Client: Which surface does this nanobody cover on the DUF1858 domain-containing protein from Candidatus Shapirobacteria?

The target sequence is: MKKEEKLISKDMVIAELVEKYPDLAMVLVEDYGFHCIGCFASGMETLEQGAMVHGMGKEDIKVMIENLNELLMSEKNSGKSKTGN

The starting nanobody is: QVQLVESGGGLVQAGGSLRLSCAASGRTSSSLTMGWFRQAQGKEREFVATIRLSRGETYYTNSVKGRFTISRDDATNTVYLQMNSLKPEDTAIYYCAAARVWFPNEYDDPSRYRYWGQGTQVTVSS

Consultant: It covers a helical, acidic face that includes target Glu30, Asp31, Glu66 and Glu70, along with the uncharged Tyr32, Val63, Asn67 and Leu71. All structures and binding outcomes here are computed rather than measured. Numbering is sequential along each chain, with no antibody scheme. Each candidate is compared with the parent sequence, meaning the best design so far.

Client: What is the expected binding outcome of Phe103Leu?

Consultant: Probably diminished binding. In the binder's CDR3 loop, Phe103 rests against target Asp31 and Tyr32. With leucine, no reliable bound arrangement emerges, which suggests that this spot suits a broad aromatic ring better than a smaller, branched side chain.

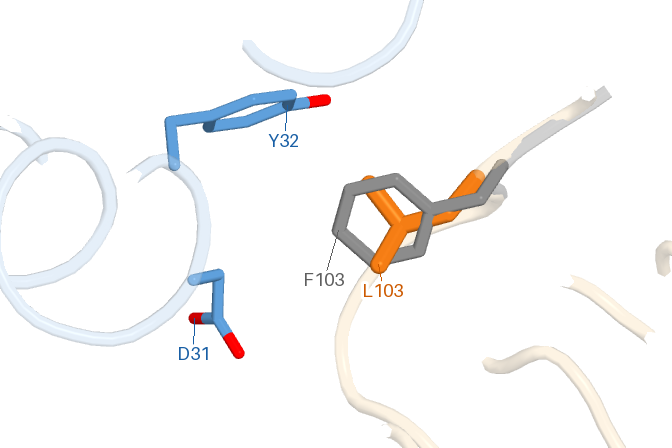
Phe103Leu is shown with the old side chain in gray, the new one in orange, and target Asp31 and Tyr32 in blue. In every panel, a dashed line is a polar contact in that particular model; the description keeps to bonds found in a majority of the models.

Client: Tell me if Arg27Asn/Val101Phe/Trp102Tyr/Arg114Tyr compromises binding.

Consultant: Yes, predicted binding is severely compromised. Binder Arg27 in CDR1 and Arg114 in CDR3 form salt bridges with target Asp23 and Asp31, respectively, while binder Val101 and Trp102 meet target Asn67. The candidate cannot be placed with confidence. Lost charge or crowding could be responsible, but no swap is isolated.

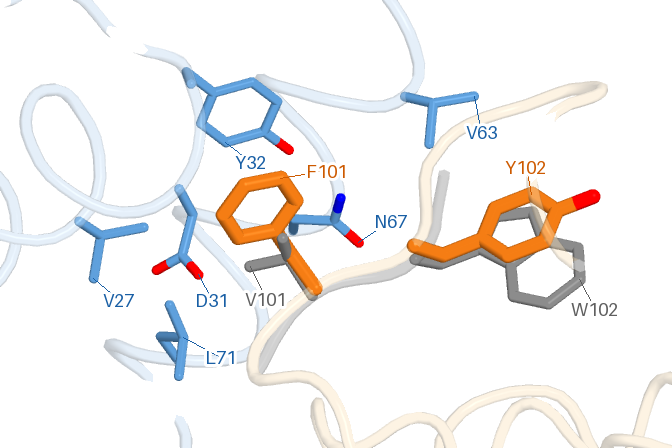
Val101Phe and Trp102Tyr are overlaid on the parent pose near target Tyr32, Val63 and Asn67.

Client: If we swap in Ser31Gln/Arg52Glu/Ser54Glu/Arg100Tyr, does the binder hold on any differently?

Consultant: Yes, it is predicted to lose much of its hold. In the parent sequence, CDR2's Arg52 pairs with target Glu66 and Glu70, its neighbor Ser54 hydrogen-bonds to that same Glu70, and CDR3's Arg100 pairs with target Glu30 and Asp31. The new pose is uncertain, but removing arginines and adding glutamates plausibly brings repulsion.

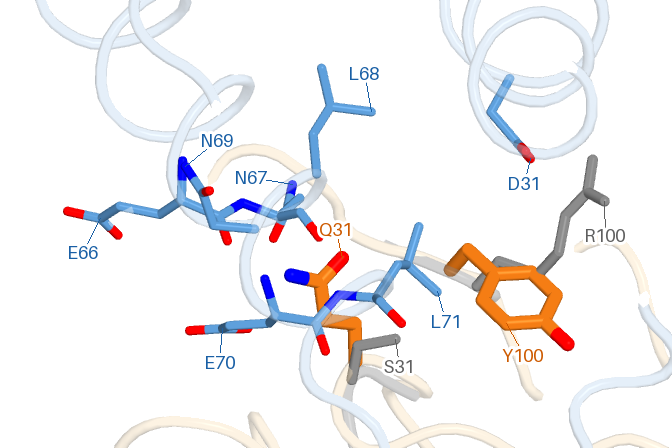
Arg100Tyr and Ser31Gln are overlaid on the parent pose near target Asp31, Glu70 and Leu71.

Client: Does Pro104Leu cost us anything in binding?

Consultant: Yes, predicted binding drops. Pro104 in CDR3 sits against target Val63, and leucine keeps that contact while also reaching target Glu59. The added contact doesn't explain the loss; perhaps proline's rigid ring helps shape the loop.

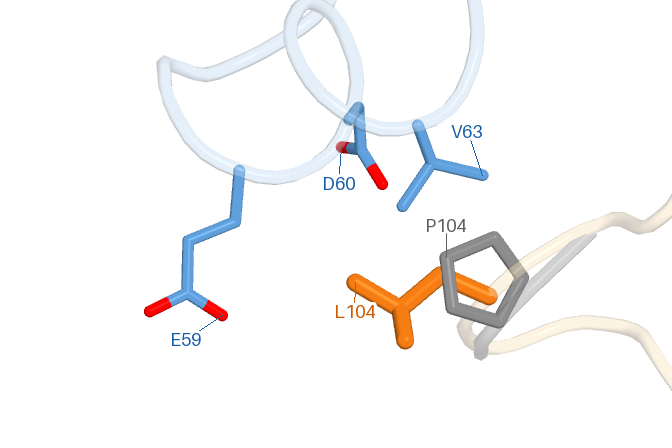
Pro104Leu is shown with target Glu59, Asp60 and Val63.

Client: What should we expect from Arg27Asn/Ser29Trp/Asn105Met/Arg114Tyr?

Consultant: Probably weaker binding. The swaps remove the arginines that pair with target Asp23 and Asp31. They also enlarge binder Ser29, which grazes target Leu71 and Ser74, and binder Asn105, which grazes target Asp60. Without a dependable new pose, lost charge attraction is only a possible cause.

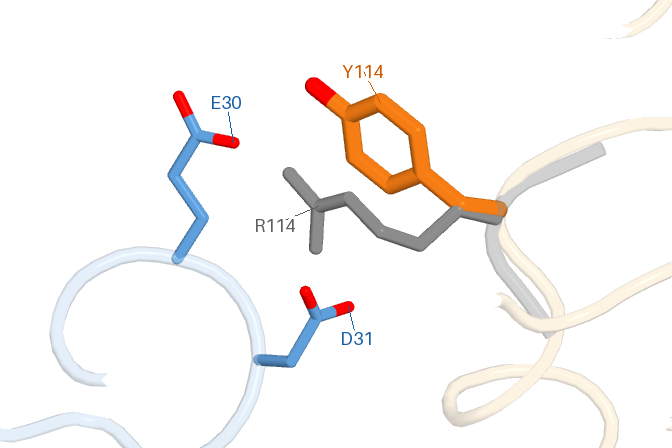
Arg114Tyr appears beside target Glu30 and Asp31.

Client: Tell me if Val101Arg compromises binding.

Consultant: Yes, badly, according to the prediction. Val101 in CDR3 nestles against target Tyr32 and Asn67, and the arginine candidate finds no convincing fit. Even on an acidic target, this spot seems unsuited to a long, charged side chain.

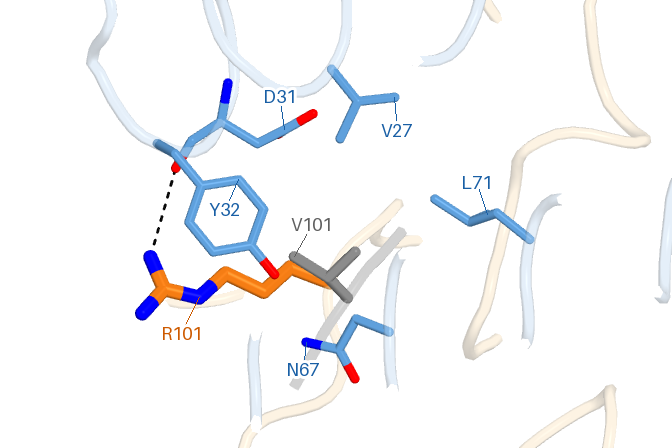
Val101Arg is shown among target Val27, Asp31, Tyr32, Asn67 and Leu71.

Client: With Val101Asn, does the binder hold on any differently?

Consultant: Yes, its modelled hold is far weaker. Asparagine is close to valine in size, yet yields no trustworthy pose against target Tyr32 and Asn67. I infer that valine's nonpolar character matters here.

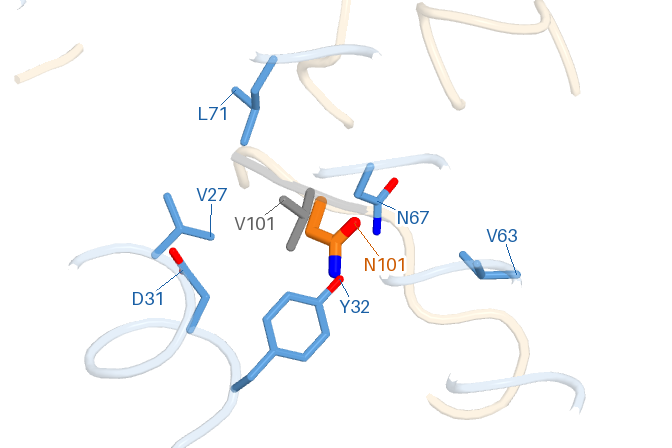
Val101Asn is overlaid on the parent pose near target Asp31, Tyr32 and Asn67.

Client: Does Val101Ile cost us any binding?

Consultant: Yes, computed binding falls. Isoleucine preserves the contacts with target Tyr32 and Asn67 and also touches target Asp31. It fares less badly than arginine or asparagine, consistent with a snug site that prefers a small, nonpolar side chain.

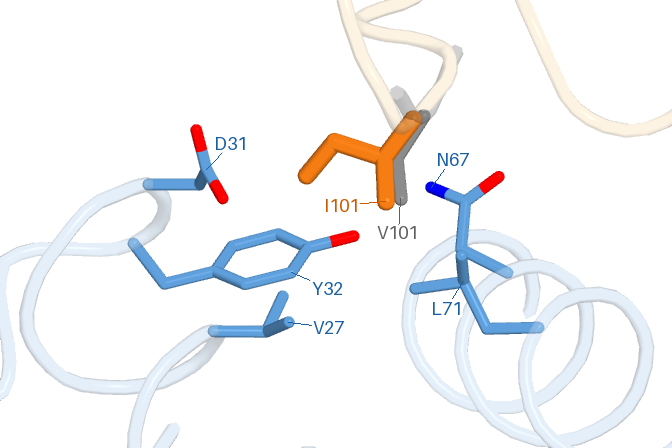
Val101Ile appears with target Val27, Asp31, Tyr32, Asn67 and Leu71.

Client: What is the expected outcome of Pro104Trp?

Consultant: Probably greatly diminished binding. Binder Pro104 fits against target Val63, whereas tryptophan leaves the complex poorly defined. Taken with the leucine result, this suggests a need for compactness, proline's backbone constraint, or both.

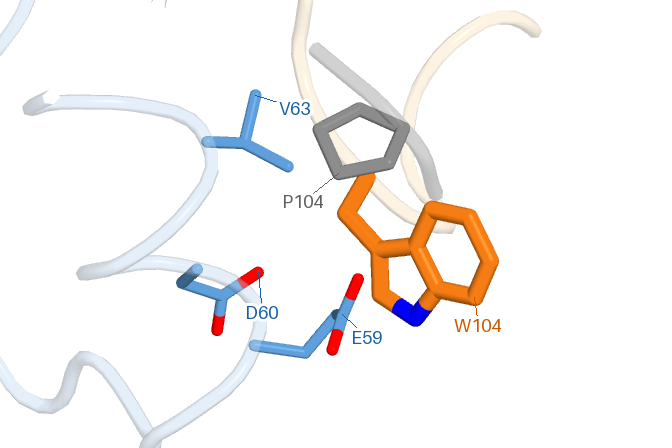
Pro104Trp is shown beside target Glu59, Asp60 and Val63.

Client: Tell me if Arg112Pro compromises binding.

Consultant: It doesn't; it is predicted to strengthen it. Arg112 in CDR3 hydrogen-bonds to the backbone of target Asp31, while proline makes no lasting target contact. Elsewhere, binder Arg100 gains contact with target Leu71, so an indirect effect on loop shape is possible. This candidate becomes the parent sequence.

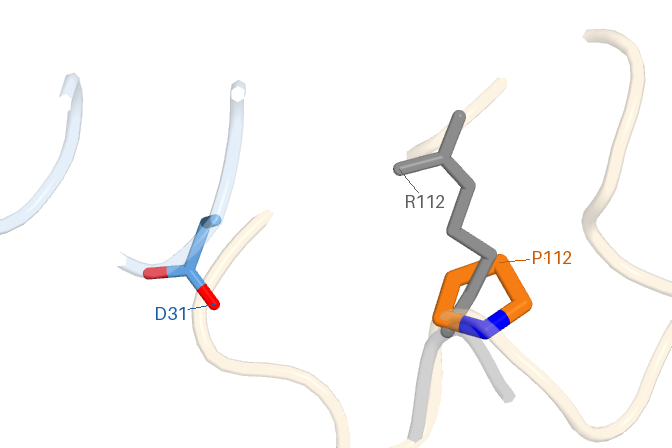
Arg112Pro is shown with target Asp31.

Client: If we swap in Arg52Gly/Ser54Gly/Asn105Tyr/Arg114Tyr, does the hold change?

Consultant: Yes, it is expected to weaken sharply. In the parent sequence, Arg52 and Arg114 form salt bridges to target Glu66 and Asp31, and binder Ser54 and Asn105 hydrogen-bond to target Glu70 and Asp60. The candidate has no clear placement. Removing those partners may hurt, and the glycines may also loosen CDR2.

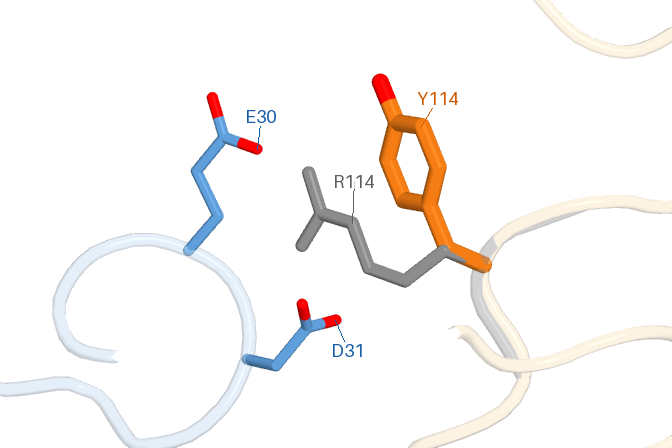
Arg114Tyr is overlaid on the parent pose beside target Glu30 and Asp31.

Client: Does Asn105Phe cost us anything?

Consultant: Yes, predicted binding declines. This CDR3 swap trades a hydrogen bond to target Asp60 for packing against it. Binder Ser29 gains a backbone hydrogen bond with target Ser74, but binder Ser54 loses its packing against target Glu70, and binder Arg100 shifts its packing from target Leu71 to Glu30. The gains apparently fail to cover the losses.

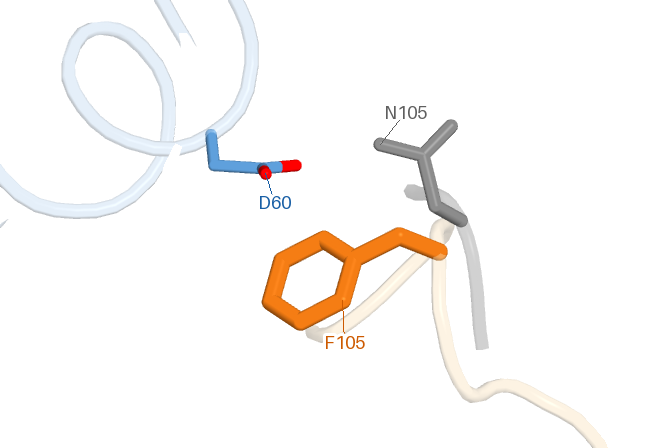
Asn105Phe appears next to target Asp60.

Client: What binding outcome is expected for Ser29Tyr?

Consultant: Probably diminished binding. Ser29 in CDR1 has no persistent contact in this parent sequence, and tyrosine only brushes target Ser74. Binder Thr28 and Ser31 gain contact with target Leu71, but binder Leu32 comes away from target Asn67, Glu70 and Leu71. The bulky ring may disturb how the loop sits.

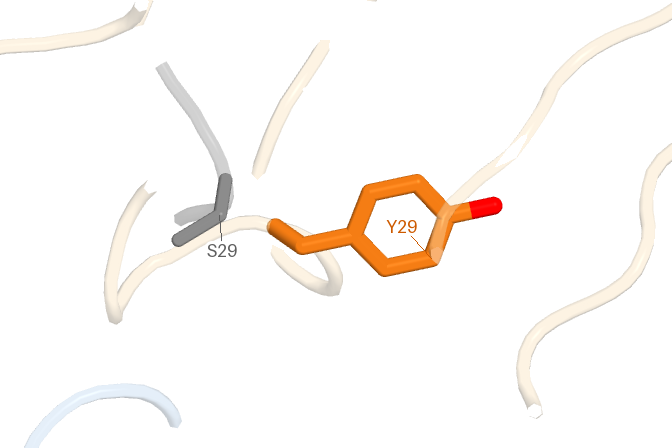
Ser29Tyr is shown with the parent binder overlaid on the candidate's pose and no target residue near enough to draw.

Client: Tell me if Arg55Lys compromises binding.

Consultant: No, predicted binding is about the same. Arg55 in CDR2 forms salt bridges with target Glu66 and Glu70, which lysine only skims. Keeping a positive charge nearby may be enough. With no clear gain, the parent sequence retains arginine.

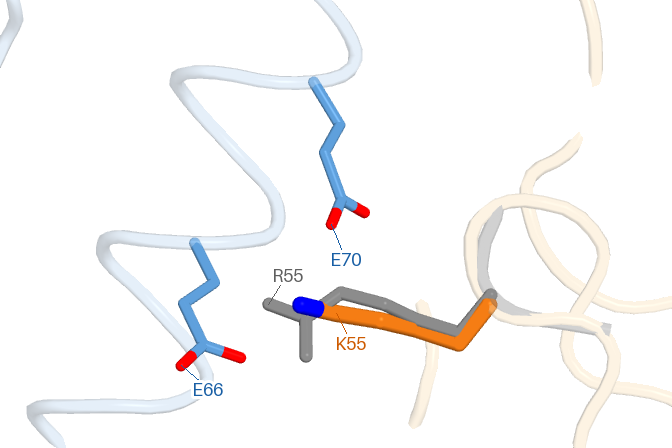
Arg55Lys is shown with target Glu66 and Glu70.

Client: If we swap in Arg100Thr, does the binder hold on any differently?

Consultant: Yes, its predicted hold is much weaker. Binder Arg100 lies against target Val27, Asp31 and Leu71 and forms salt bridges with target Glu30 and Asp31. Threonine gives no reliable pose, probably because it offers neither that reach nor that charge.

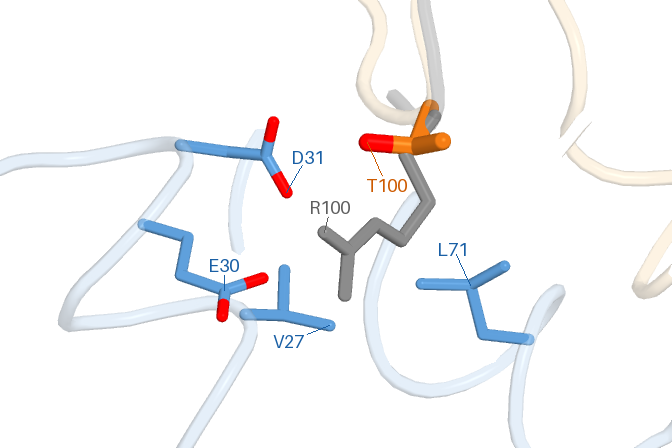
Arg100Thr is overlaid on the parent pose among target Val27, Glu30, Asp31 and Leu71.

Client: Does Ser30Leu cost us anything in binding?

Consultant: Yes, a large loss is predicted. Ser30 in CDR1 only grazes target Leu71, while leucine presses against target Asp23, Leu71 and Glu75, and the pose shifts. Binder Arg27 gains a salt bridge to target Asp23, but binder Arg52, Arg100 and Phe103 lose contacts with target Glu66, Leu71 and Asp31, respectively. A local gain seems to pull the wider interface out of position.

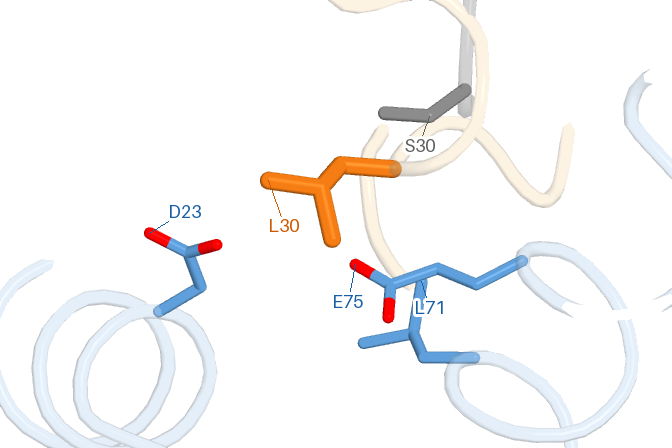
Ser30Leu is shown near target Asp23, Leu71 and Glu75, with the parent binder overlaid on the candidate's pose.

Client: What is the expected outcome of Arg27Lys/Arg52Lys/Ser54Thr/Phe103Tyr?

Consultant: Probably far weaker binding. Binder Arg27 has no stable partner in the parent sequence, but Arg52 pairs with target Glu66, Ser54 bonds to target Glu70, and Phe103 meets target Asp31 and Tyr32. Although each swap is conservative, together they leave the pose unresolved. Exact shape may matter, but the blame can't be assigned.

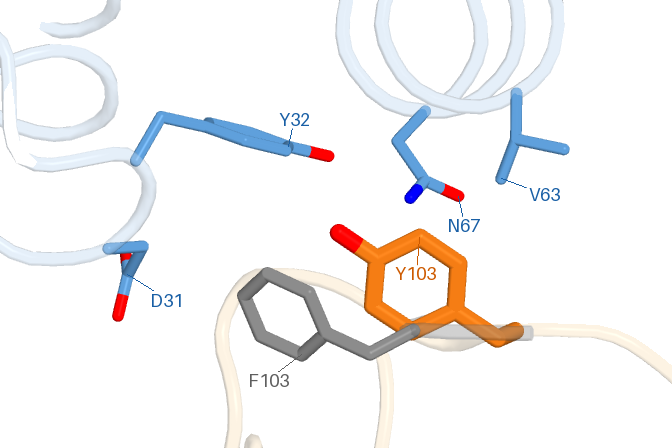
Phe103Tyr appears with target Asp31, Tyr32, Val63 and Asn67.

Client: Tell me if Ser31Val/Ser54Lys/Trp102Phe/Asn105Phe compromises binding.

Consultant: It doesn't; predicted binding improves, and this becomes the parent sequence. Binder position 31 has no lasting contact before or after. Lys54 gives up serine's hydrogen bond but still lies against target Glu70, where positive charge should be welcome. Binder Phe102 keeps the backbone hydrogen bond to target Asn67, and binder Phe105 trades its predecessor's hydrogen bond for packing against target Glu59 and Asp60.

Elsewhere, binder Arg27 gains salt bridges to target Asp23 and Glu75, binder Ser29 hydrogen-bonds to that Glu75, and binder Arg100 leaves target Leu71. No single swap earns the credit, and Asn105Phe alone is unfavorable.

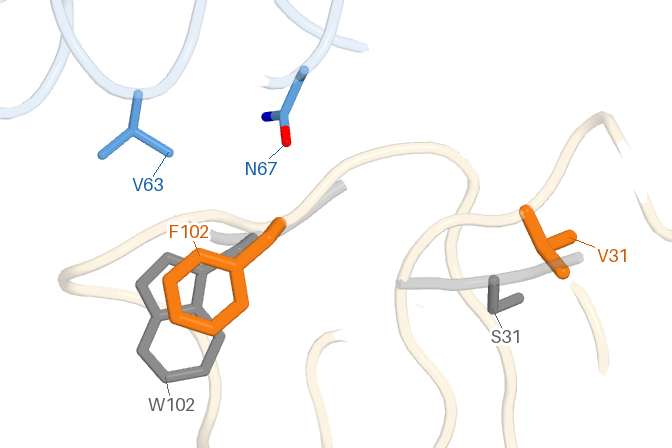
Trp102Phe and Ser31Val are shown with target Val63 and Asn67.

Client: If we swap in Pro112Arg, does the binder hold on any differently?

Consultant: Yes, it is predicted to hold on better, so the swap is kept. Proline has no steady partner, and the restored arginine only brushes target Asp31. Binder Arg27 and Arg52 lose salt bridges to target Asp23 and Glu70, respectively, so the contacts don't explain the gain. Since proline is favored in the starting background, the preference here seems to depend on the other swaps.

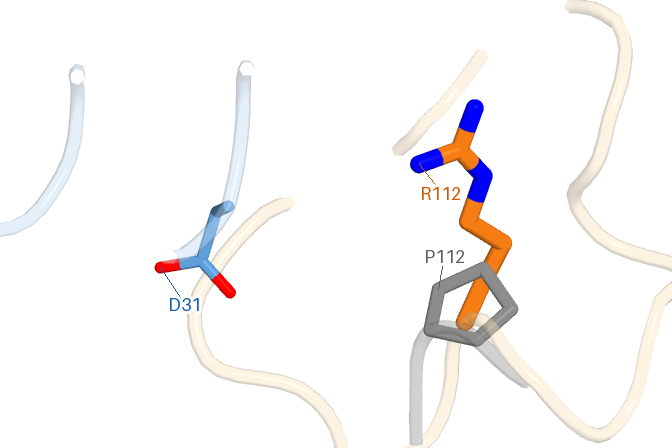
Pro112Arg is shown beside target Asp31.

Client: Which design comes out best overall?

Consultant: That latest candidate, with far better predicted binding than the start. It carries Ser31Val/Ser54Lys/Trp102Phe/Asn105Phe, with position 112 back to arginine.

Its sequence is: QVQLVESGGGLVQAGGSLRLSCAASGRTSSVLTMGWFRQAQGKEREFVATIRLKRGETYYTNSVKGRFTISRDDATNTVYLQMNSLKPEDTAIYYCAAARVFFPFEYDDPSRYRYWGQGTQVTVSS

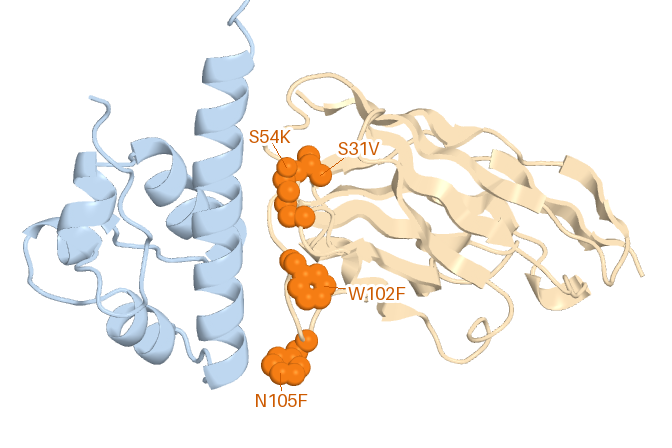
The whole final complex shows the target in pale blue, the binder in pale orange, and side chains that differ from the start as orange spheres.

Client: What does this target want from a binder?

Consultant: The predictions favor positive charges around a closely fitted CDR3. Binder Arg100 engages target Glu30 and Asp31, supported by binder Arg114. Binder Arg52, Lys54 and Arg55 face the target's Glu66 and Glu70 patch, with lysine tolerated at 55, and binder Arg27 reaches target Glu75.

For packing, they favor the binder's small, nonpolar Val101 and aromatic Phe103 against target Tyr32, and its compact Pro104 against target Val63, with binder Leu32 staying seated by target Leu71. Phenylalanines at binder positions 102 and 105 are supported only as part of a combination.

They argue against stripping several interface arginines, making CDR2 acidic, putting polar or larger residues at binder position 101, and adding bulk at binder positions 29, 30 or 104, even when that bulk makes new contacts.